# Editing a minibinder against a Limnobaculum DUF3718 protein

The target was a DUF3718 domain-containing protein from Limnobaculum, and the sequence used may represent one domain of it. The binding site was a strand surface rich in aromatic residues, bordered by charged loops and a helical patch.

Target sequence: MRAMKIFLMLGALSCSAGAMATSVEQSCLDYGKKMMKNNPDMVALLKQAKIDSSSVIIERFEGKVGKQPVSTEVTAKINSAQEKLGAIFCLVNNDSPLYFHYFSVEE

Starting minibinder, 77 residues: DEFEKMKKLVEEYSKSNPKVKVSILENLNLLAIQIRSHRFILFEDDDGDVYVKESGKSKIEEVNFKEFKELVEKYLQ

The two are predicted to dock like this:
Amino acid sequence: MRAMKIFLMLGALSCSAGAMATSVEQSCLDYGKKMMKNNPDMVALLKQAKIDSSSVIIERFEGKVGKQPVSTEVTAKINSAQEKLGAIFCLVNNDSPLYFHYFSVEE
Amino acid sequence: DEFEKMKKLVEEYSKSNPKVKVSILENLNLLAIQIRSHRFILFEDDDGDVYVKESGKSKIEEVNFKEFKELVEKYLQ
Repeated sequence: MRAMKIFLMLGALSCSAGAMATSVEQSCLDYGKKMMKNNPDMVALLKQAKIDSSSVIIERFEGKVGKQPVSTEVTAKINSAQEKLGAIFCLVNNDSPLYFHYFSVEE
Repeated sequence: DEFEKMKKLVEEYSKSNPKVKVSILENLNLLAIQIRSHRFILFEDDDGDVYVKESGKSKIEEVNFKEFKELVEKYLQ
């Protein structure tokens, strides 16, 4: 008849933290929309895209692309309300997206 | 030099093979490639060494042109 009350109170307060920063995967998607601004069909696709949060993979990337250090690779599946849209791929250095690619659904 | 040969190989495959898709944007040191279900990048560092990394996997492997061509052909099967 106890212990559970603490869970309820703390859990509810934690869930309402609306001041949380944008996730790295959402930052990647937003970066992709910016980088693709001259491709209207791609922008339209990315604007309807919703990240499947259970599919997000964030991995350490310890390498260079040319002279540019890269710290992180981010991938995630994206969906619209009605269908799978494929996946996004992003390279990041210190929270700054540097490269974005859209991978289409497998055929 | 090796990177440019590999880039040209994949770009030529993508023109005749709808299962090969490459980056739309030009990047002098990186190319994103999708062949069937395989999603990977080809990139070079400032020493000119060329590497392959599959999306979502941590392993980065140095490749030469012959090895890369074999990989592409394997993924096309």

Every structure and every effect on binding described here came from computation, and none from experiment. Each mutant was built on and compared with the best design so far, called the working design.

## 1. Q34K

Binder Q34, on the second strand, lay against target F103 and hydrogen-bonded to the backbone of target S104. Lysine here was predicted to diminish binding greatly. It only grazed target E107, and the hydrogen bond from binder K21 to target S104 also disappeared. A distant acid was probably poor compensation for a well-placed amide.

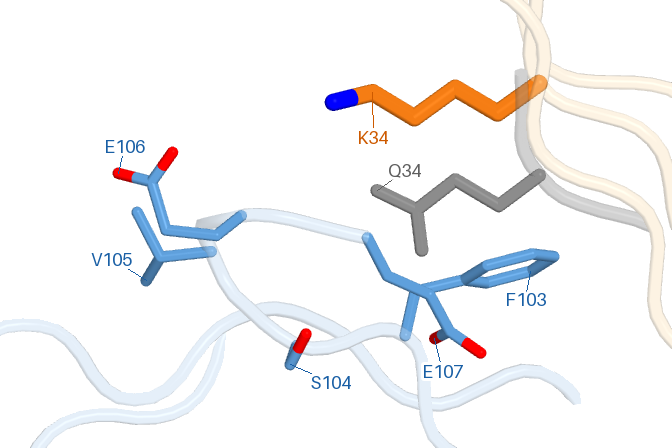
Binder edit Q34K near target F103, S104 and E107, with the old side chain gray, the new one orange and target residues blue. Throughout, dashed lines are the polar contacts of just the one model drawn; some don't hold up in repeat predictions, and the text doesn't count them.

## 2. D46E

Binder loop residue D46 formed a salt bridge with target K64, shared a backbone hydrogen bond with G66 and rested on K67. Glutamate was computed to be strongly favorable, and this mutant became the working design. All three interactions persisted, while binder I24 reached target M36 and binder N27 reached target Y99. The longer acid may have let the binder settle differently, though its own contacts did not explain the gain.

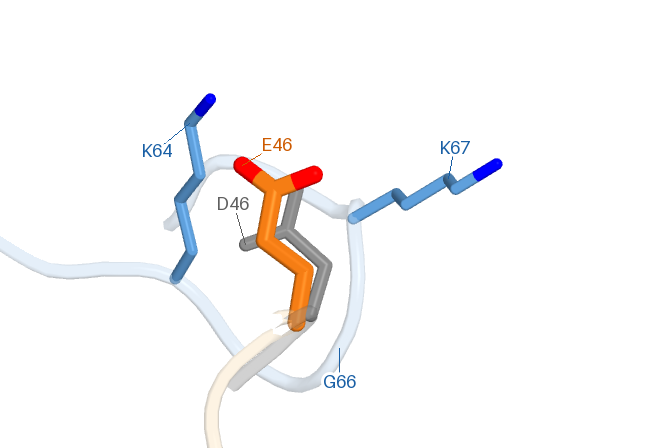
Binder edit D46E beside target K64, G66 and K67.

## 3. D45L

Binder D45, on the third strand, had only faint contact with target K64 and G66. The calculation heavily disfavored leucine. No reliable pose emerged, so new contacts could not be assigned. The aspartate may have helped shape the neighboring backbone that paired with target G66.

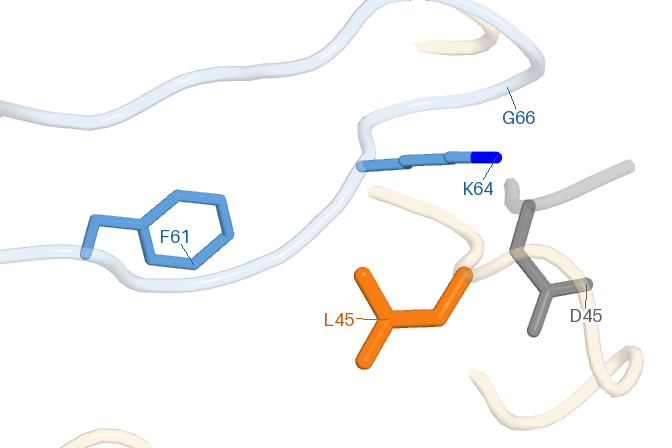
Binder edit D45L with target F61, K64 and G66.

## 4. S58R

In a binder loop, S58 hydrogen-bonded through its backbone to target E59. The arginine mutant was predicted to bind more tightly and was carried forward, making D46E/S58R the working design. R58 formed a salt bridge with target E62, although it also approached the positive target R60. Binder I24 lost its packing on target M36, and binder K53 lost a salt bridge to target E59. Positive charge near the two glutamates plausibly outweighed these costs.

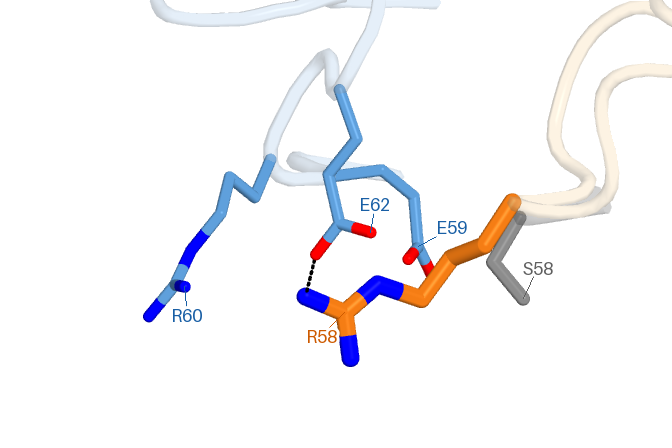
Binder edit S58R near target E59, R60 and E62.

## 5. S55L

Binder loop residue S55 sat against target F89. Leucine was expected to reduce affinity sharply. It touched target T75, F89 and F103, but hydrogen bonds from binder G56 to target E73 and from binder S23 to target Y99 were lost. Despite the added hydrophobic contact, the bulkier side chain probably shifted the binder out of its fit.

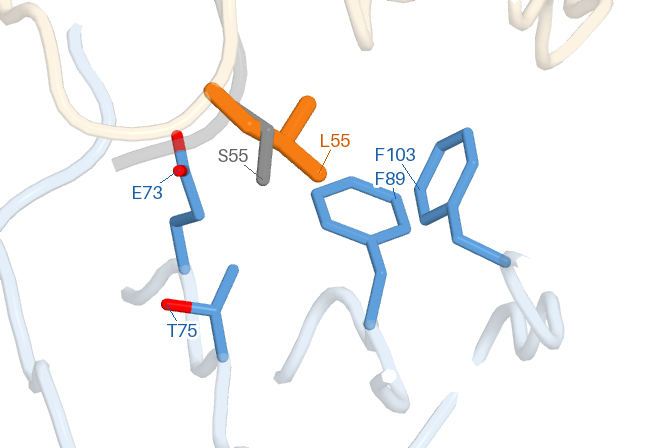
Binder edit S55L among target E73, T75, F89 and F103.

## 6. S37G

Binder S37 rested on target E106 from a loop. Glycine left predicted binding essentially unchanged, and the working design kept serine. Contact with target E106 became marginal, suggesting that this peripheral interaction contributed little.

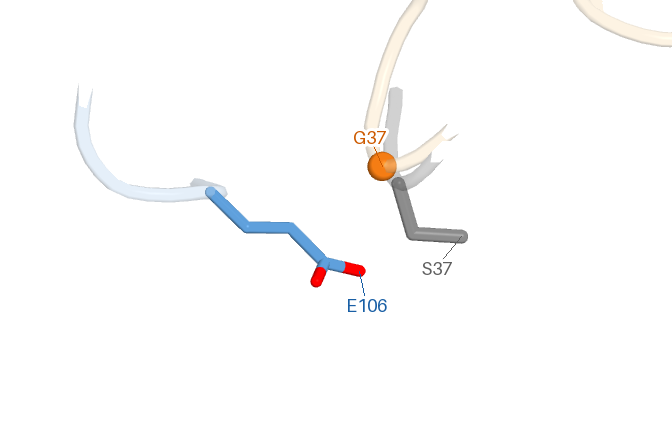
Binder edit S37G beside target E106.

## 7. D45G

This edit removed the side chain of binder D45, which only skirted target K64 and G66. It was computed to be highly unfavorable. Glycine kept the same faint contacts, but binder S23, L25 and N27 lost their packing on target H101, M35 and Y99, respectively. Together with the leucine result, this suggested that aspartate supported the local conformation or offered useful charge near the target's lysines.

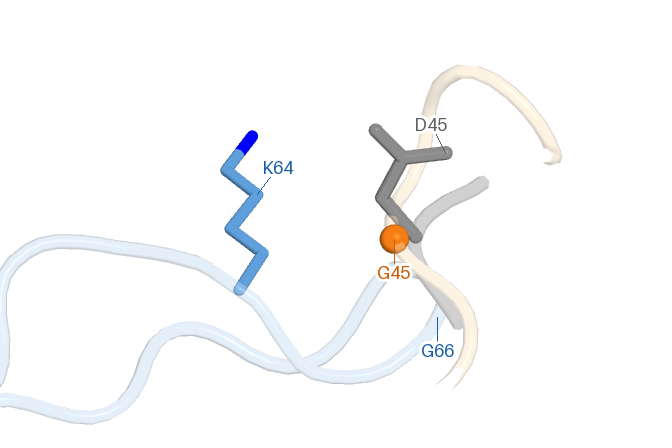
Binder edit D45G near target K64 and G66.

## 8. I60Y

Binder loop residue I60 leaned on target E62 in the working design. With tyrosine, the binder was predicted to bind far more weakly. The ring met target F61 and E73 and hydrogen-bonded to E73, while binder I41 and K53 both lost contact with target F61. The newcomer appeared to displace better-fitting partners of that phenylalanine.

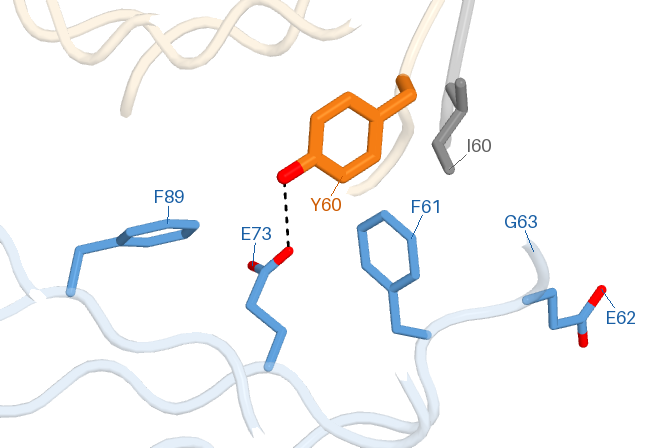
Binder edit I60Y with target F61, E62, G63, E73 and F89.

## 9. S55A

Here alanine replaced binder S55, the loop residue touching target F89. The calculation was about indifferent to the edit, which was not kept. Alanine preserved the contact with target F89. Set beside the leucine result, this implied that small size mattered more than the hydroxyl.

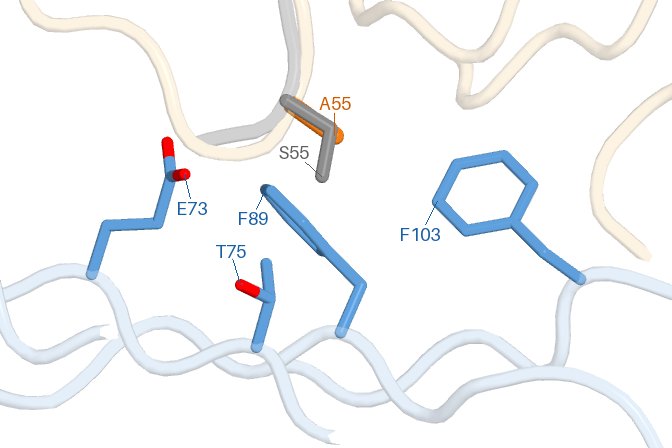
Binder edit S55A among target E73, T75, F89 and F103.

## 10. A32P

Binder A32, on the second strand, lay against target H101. Proline was predicted to diminish binding severely. It touched both target H101 and F103, but binder S23 lost its contacts with target Y99 and H101, and binder L25 left target M35. Proline lacks a backbone NH and restricts backbone angles, so it may have distorted the strand.

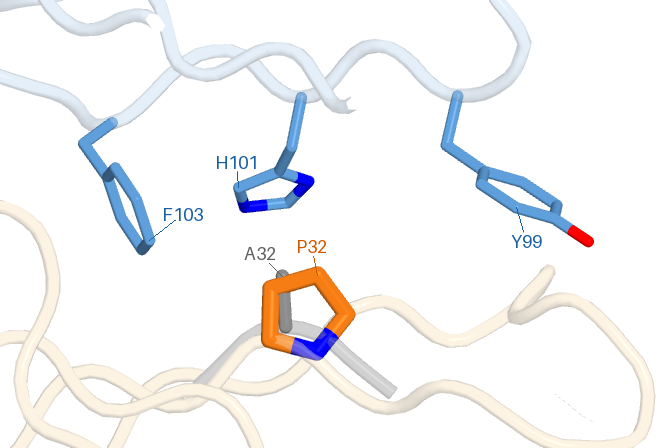
Binder edit A32P facing target Y99, H101 and F103.

## 11. I33M

Also on the second strand, binder I33 made only glancing contact with target F103. Methionine was strongly disfavored by the calculation. It stayed just as remote, while binder S23 and L25 lost their target contacts. The effect was presumably indirect, perhaps because branched isoleucine supported the strand better than flexible methionine.

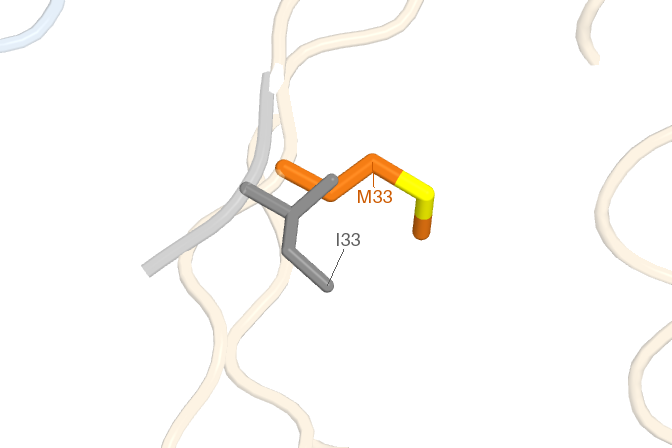
Binder edit I33M, with no target residue close enough to be drawn.

## 12. E46D

Binder E46 now shared a backbone hydrogen bond with target G66 and rested on K67, without a salt bridge to K64. Returning to aspartate was computed to be roughly neutral, so glutamate stayed. D46 kept both contacts and restored the bridge to target K64, and binder I60 met target F61. With binder R58 present, either acid appeared to serve, so the earlier advantage of glutamate may have depended on context.

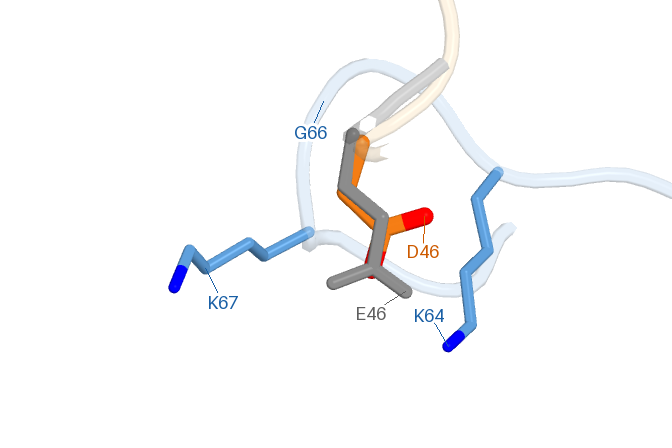
Binder edit E46D beside target K64, G66 and K67.

## 13. I24Q

Binder loop residue I24 lay just within reach of target M36, N39, M42 and H101. Glutamine was expected to reduce affinity. It made no consistent target contact, and its binder neighbors S23 and L25 lost theirs. A hydrophobic side chain may have helped hold this loop against the methionine-rich patch.

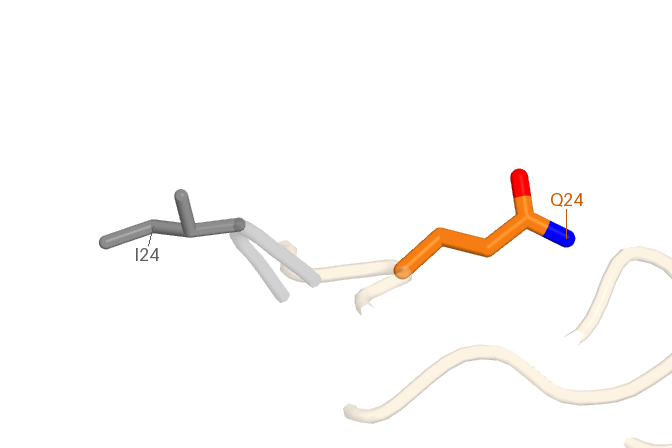
Binder edit I24Q, with the old binder laid onto the new pose and no target residue close enough to be drawn.

## 14. F43Y

From the third strand, binder F43 nestled against target F61, K64 and V65. Adding a hydroxyl was computed to be very unfavorable. Tyrosine retained target F61 and V65 but lost K64, and farther away binder Q34 lost a hydrogen bond to target S104. This largely nonpolar niche probably accommodated the hydroxyl poorly.

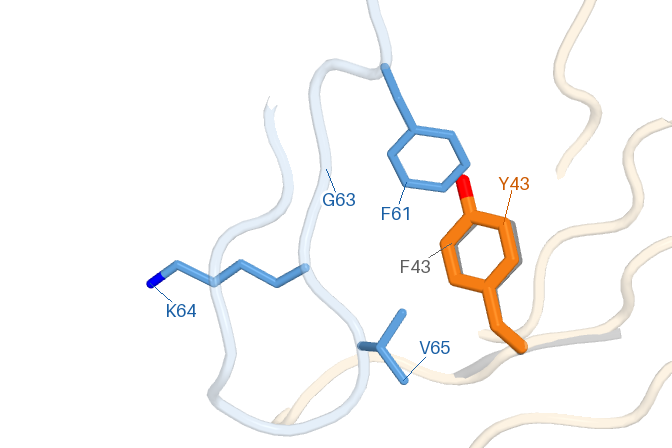
Binder edit F43Y against target F61, G63, K64 and V65.

## 15. R58K

Binder R58 formed a salt bridge with target E62 while lying close to target R60. The lysine mutant was predicted to bind about equally well, and arginine was retained. K58 only brushed target E59, and binder L25 lost contact with target M35. General positive charge near the acids may therefore have mattered more than the particular salt bridge.

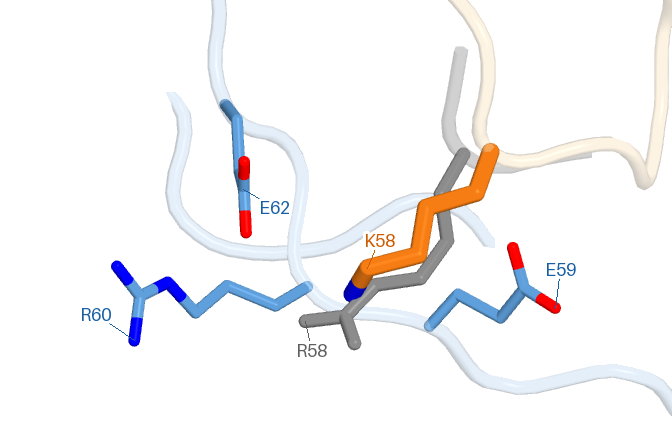
Binder edit R58K near target E59, R60 and E62.

## 16. A32D

This edit put an acid at binder A32, the strand residue against target H101. The calculation disfavored it by a wide margin, and the complex had no trustworthy pose. Burying a charge against the aromatic surface was a likely cost. Like proline, aspartate also tends to suit strands poorly.

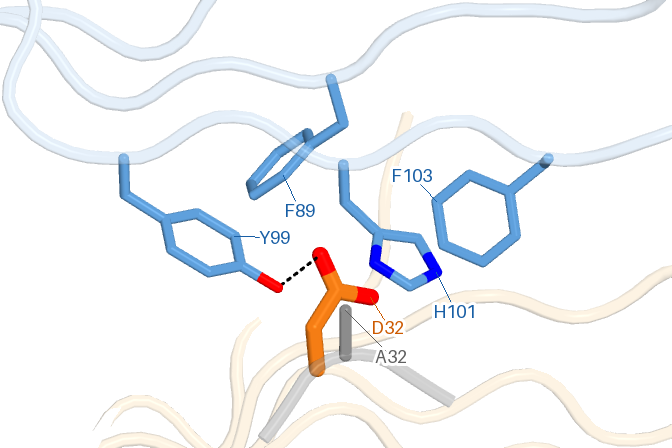
Binder edit A32D with target F89, Y99, H101 and F103.

## 17. L25M

Binder loop residue L25 touched target M35. Methionine had no appreciable effect on predicted affinity and was not adopted. It spread across target M35, M36, Y99 and F100. Either hydrophobic residue seemed adequate, with the wider contact perhaps offset by the cost of ordering a flexible side chain.

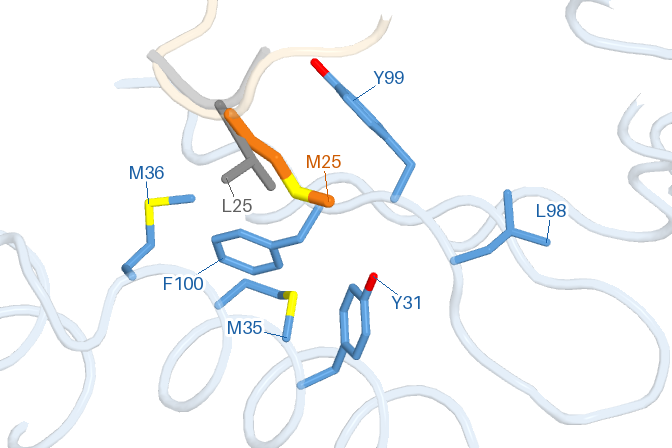
Binder edit L25M among target Y31, M35, M36, L98, Y99 and F100.

## 18. K53S

Binder K53, on the fourth strand, lay along target F61 and formed a salt bridge with target E73. Serine was predicted to diminish binding substantially. It hydrogen-bonded to target E73 but provided neither the charge pair nor the packing on F61. Lysine probably did two jobs, covering the ring with its carbon chain and meeting the acid with its tip.

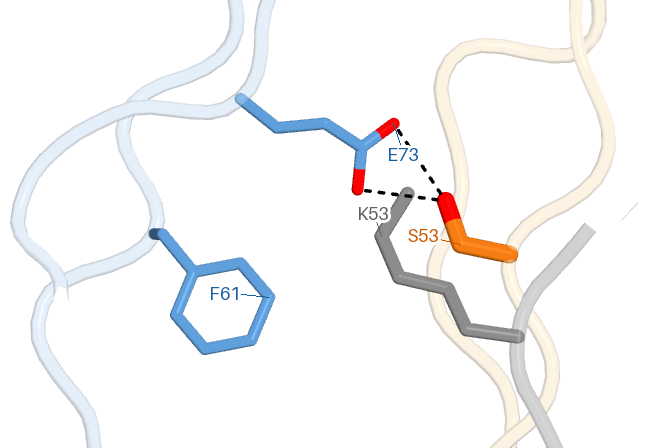
Binder edit K53S beside target F61 and E73.

## 19. P18L

Binder loop residue P18 was only marginally in contact with target E107. The leucine mutant was predicted to bind much more weakly. L18 found no lasting partner, and hydrogen bonds from binder S23 to target Y99 and from binder Q34 to target S104 disappeared. Direct contacts did not explain this, but proline may have fixed the turn leading into the first strand.

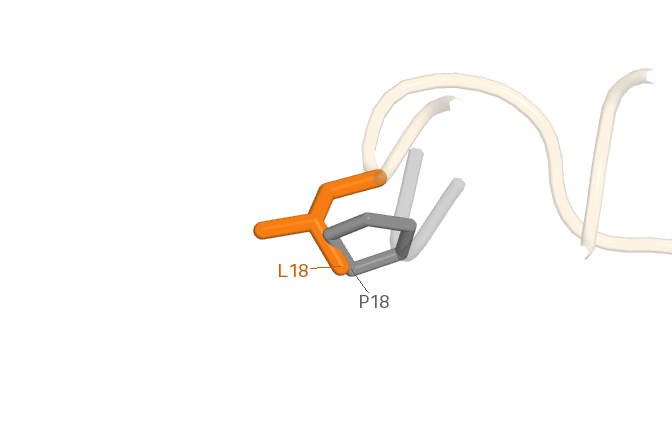
Binder edit P18L, with no target residue close enough to be drawn.

## The resulting design and the target's preferences

The best design overall was D46E/S58R. It had a confidently modelled interface and was predicted to bind far more tightly than the starting minibinder.

Final sequence: DEFEKMKKLVEEYSKSNPKVKVSILENLNLLAIQIRSHRFILFEDEDGDVYVKESGKRKIEEVNFKEFKELVEKYLQ

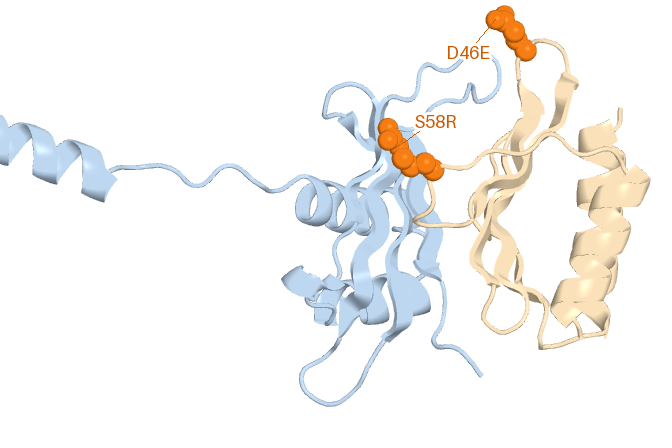
The whole final complex, with the target pale blue, the binder pale orange and side chains that differ from the start shown as orange spheres.

The predictions favored a close fit over the target's aromatic strands. On the binder, this meant phenylalanine at 43 against target F61 and V65, lysine at 53 spanning target F61 and E73, and glutamine at 34 linking target F103 and S104. Small residues suited binder positions 32 and 55, facing target H101 and F89. Binder L30, R39, I41 and E44 also contributed contacts but were never varied.

Around the rim, the calculation favored arginine or lysine at binder position 58, near target E59 and E62. Either acid served at binder position 46 once R58 was present, with the backbone paired to target G66. Hydrophobic residues suited binder positions 24 and 25 near the target's helical methionines, while position 37 tolerated glycine.

The predictions argued against extra bulk at binder positions 55 and 60, a hydroxyl at 43, and proline or aspartate at 32, even where an edit added contacts. They also favored keeping binder P18, I33 and D45, which hardly touched the target but probably supported the residues that did.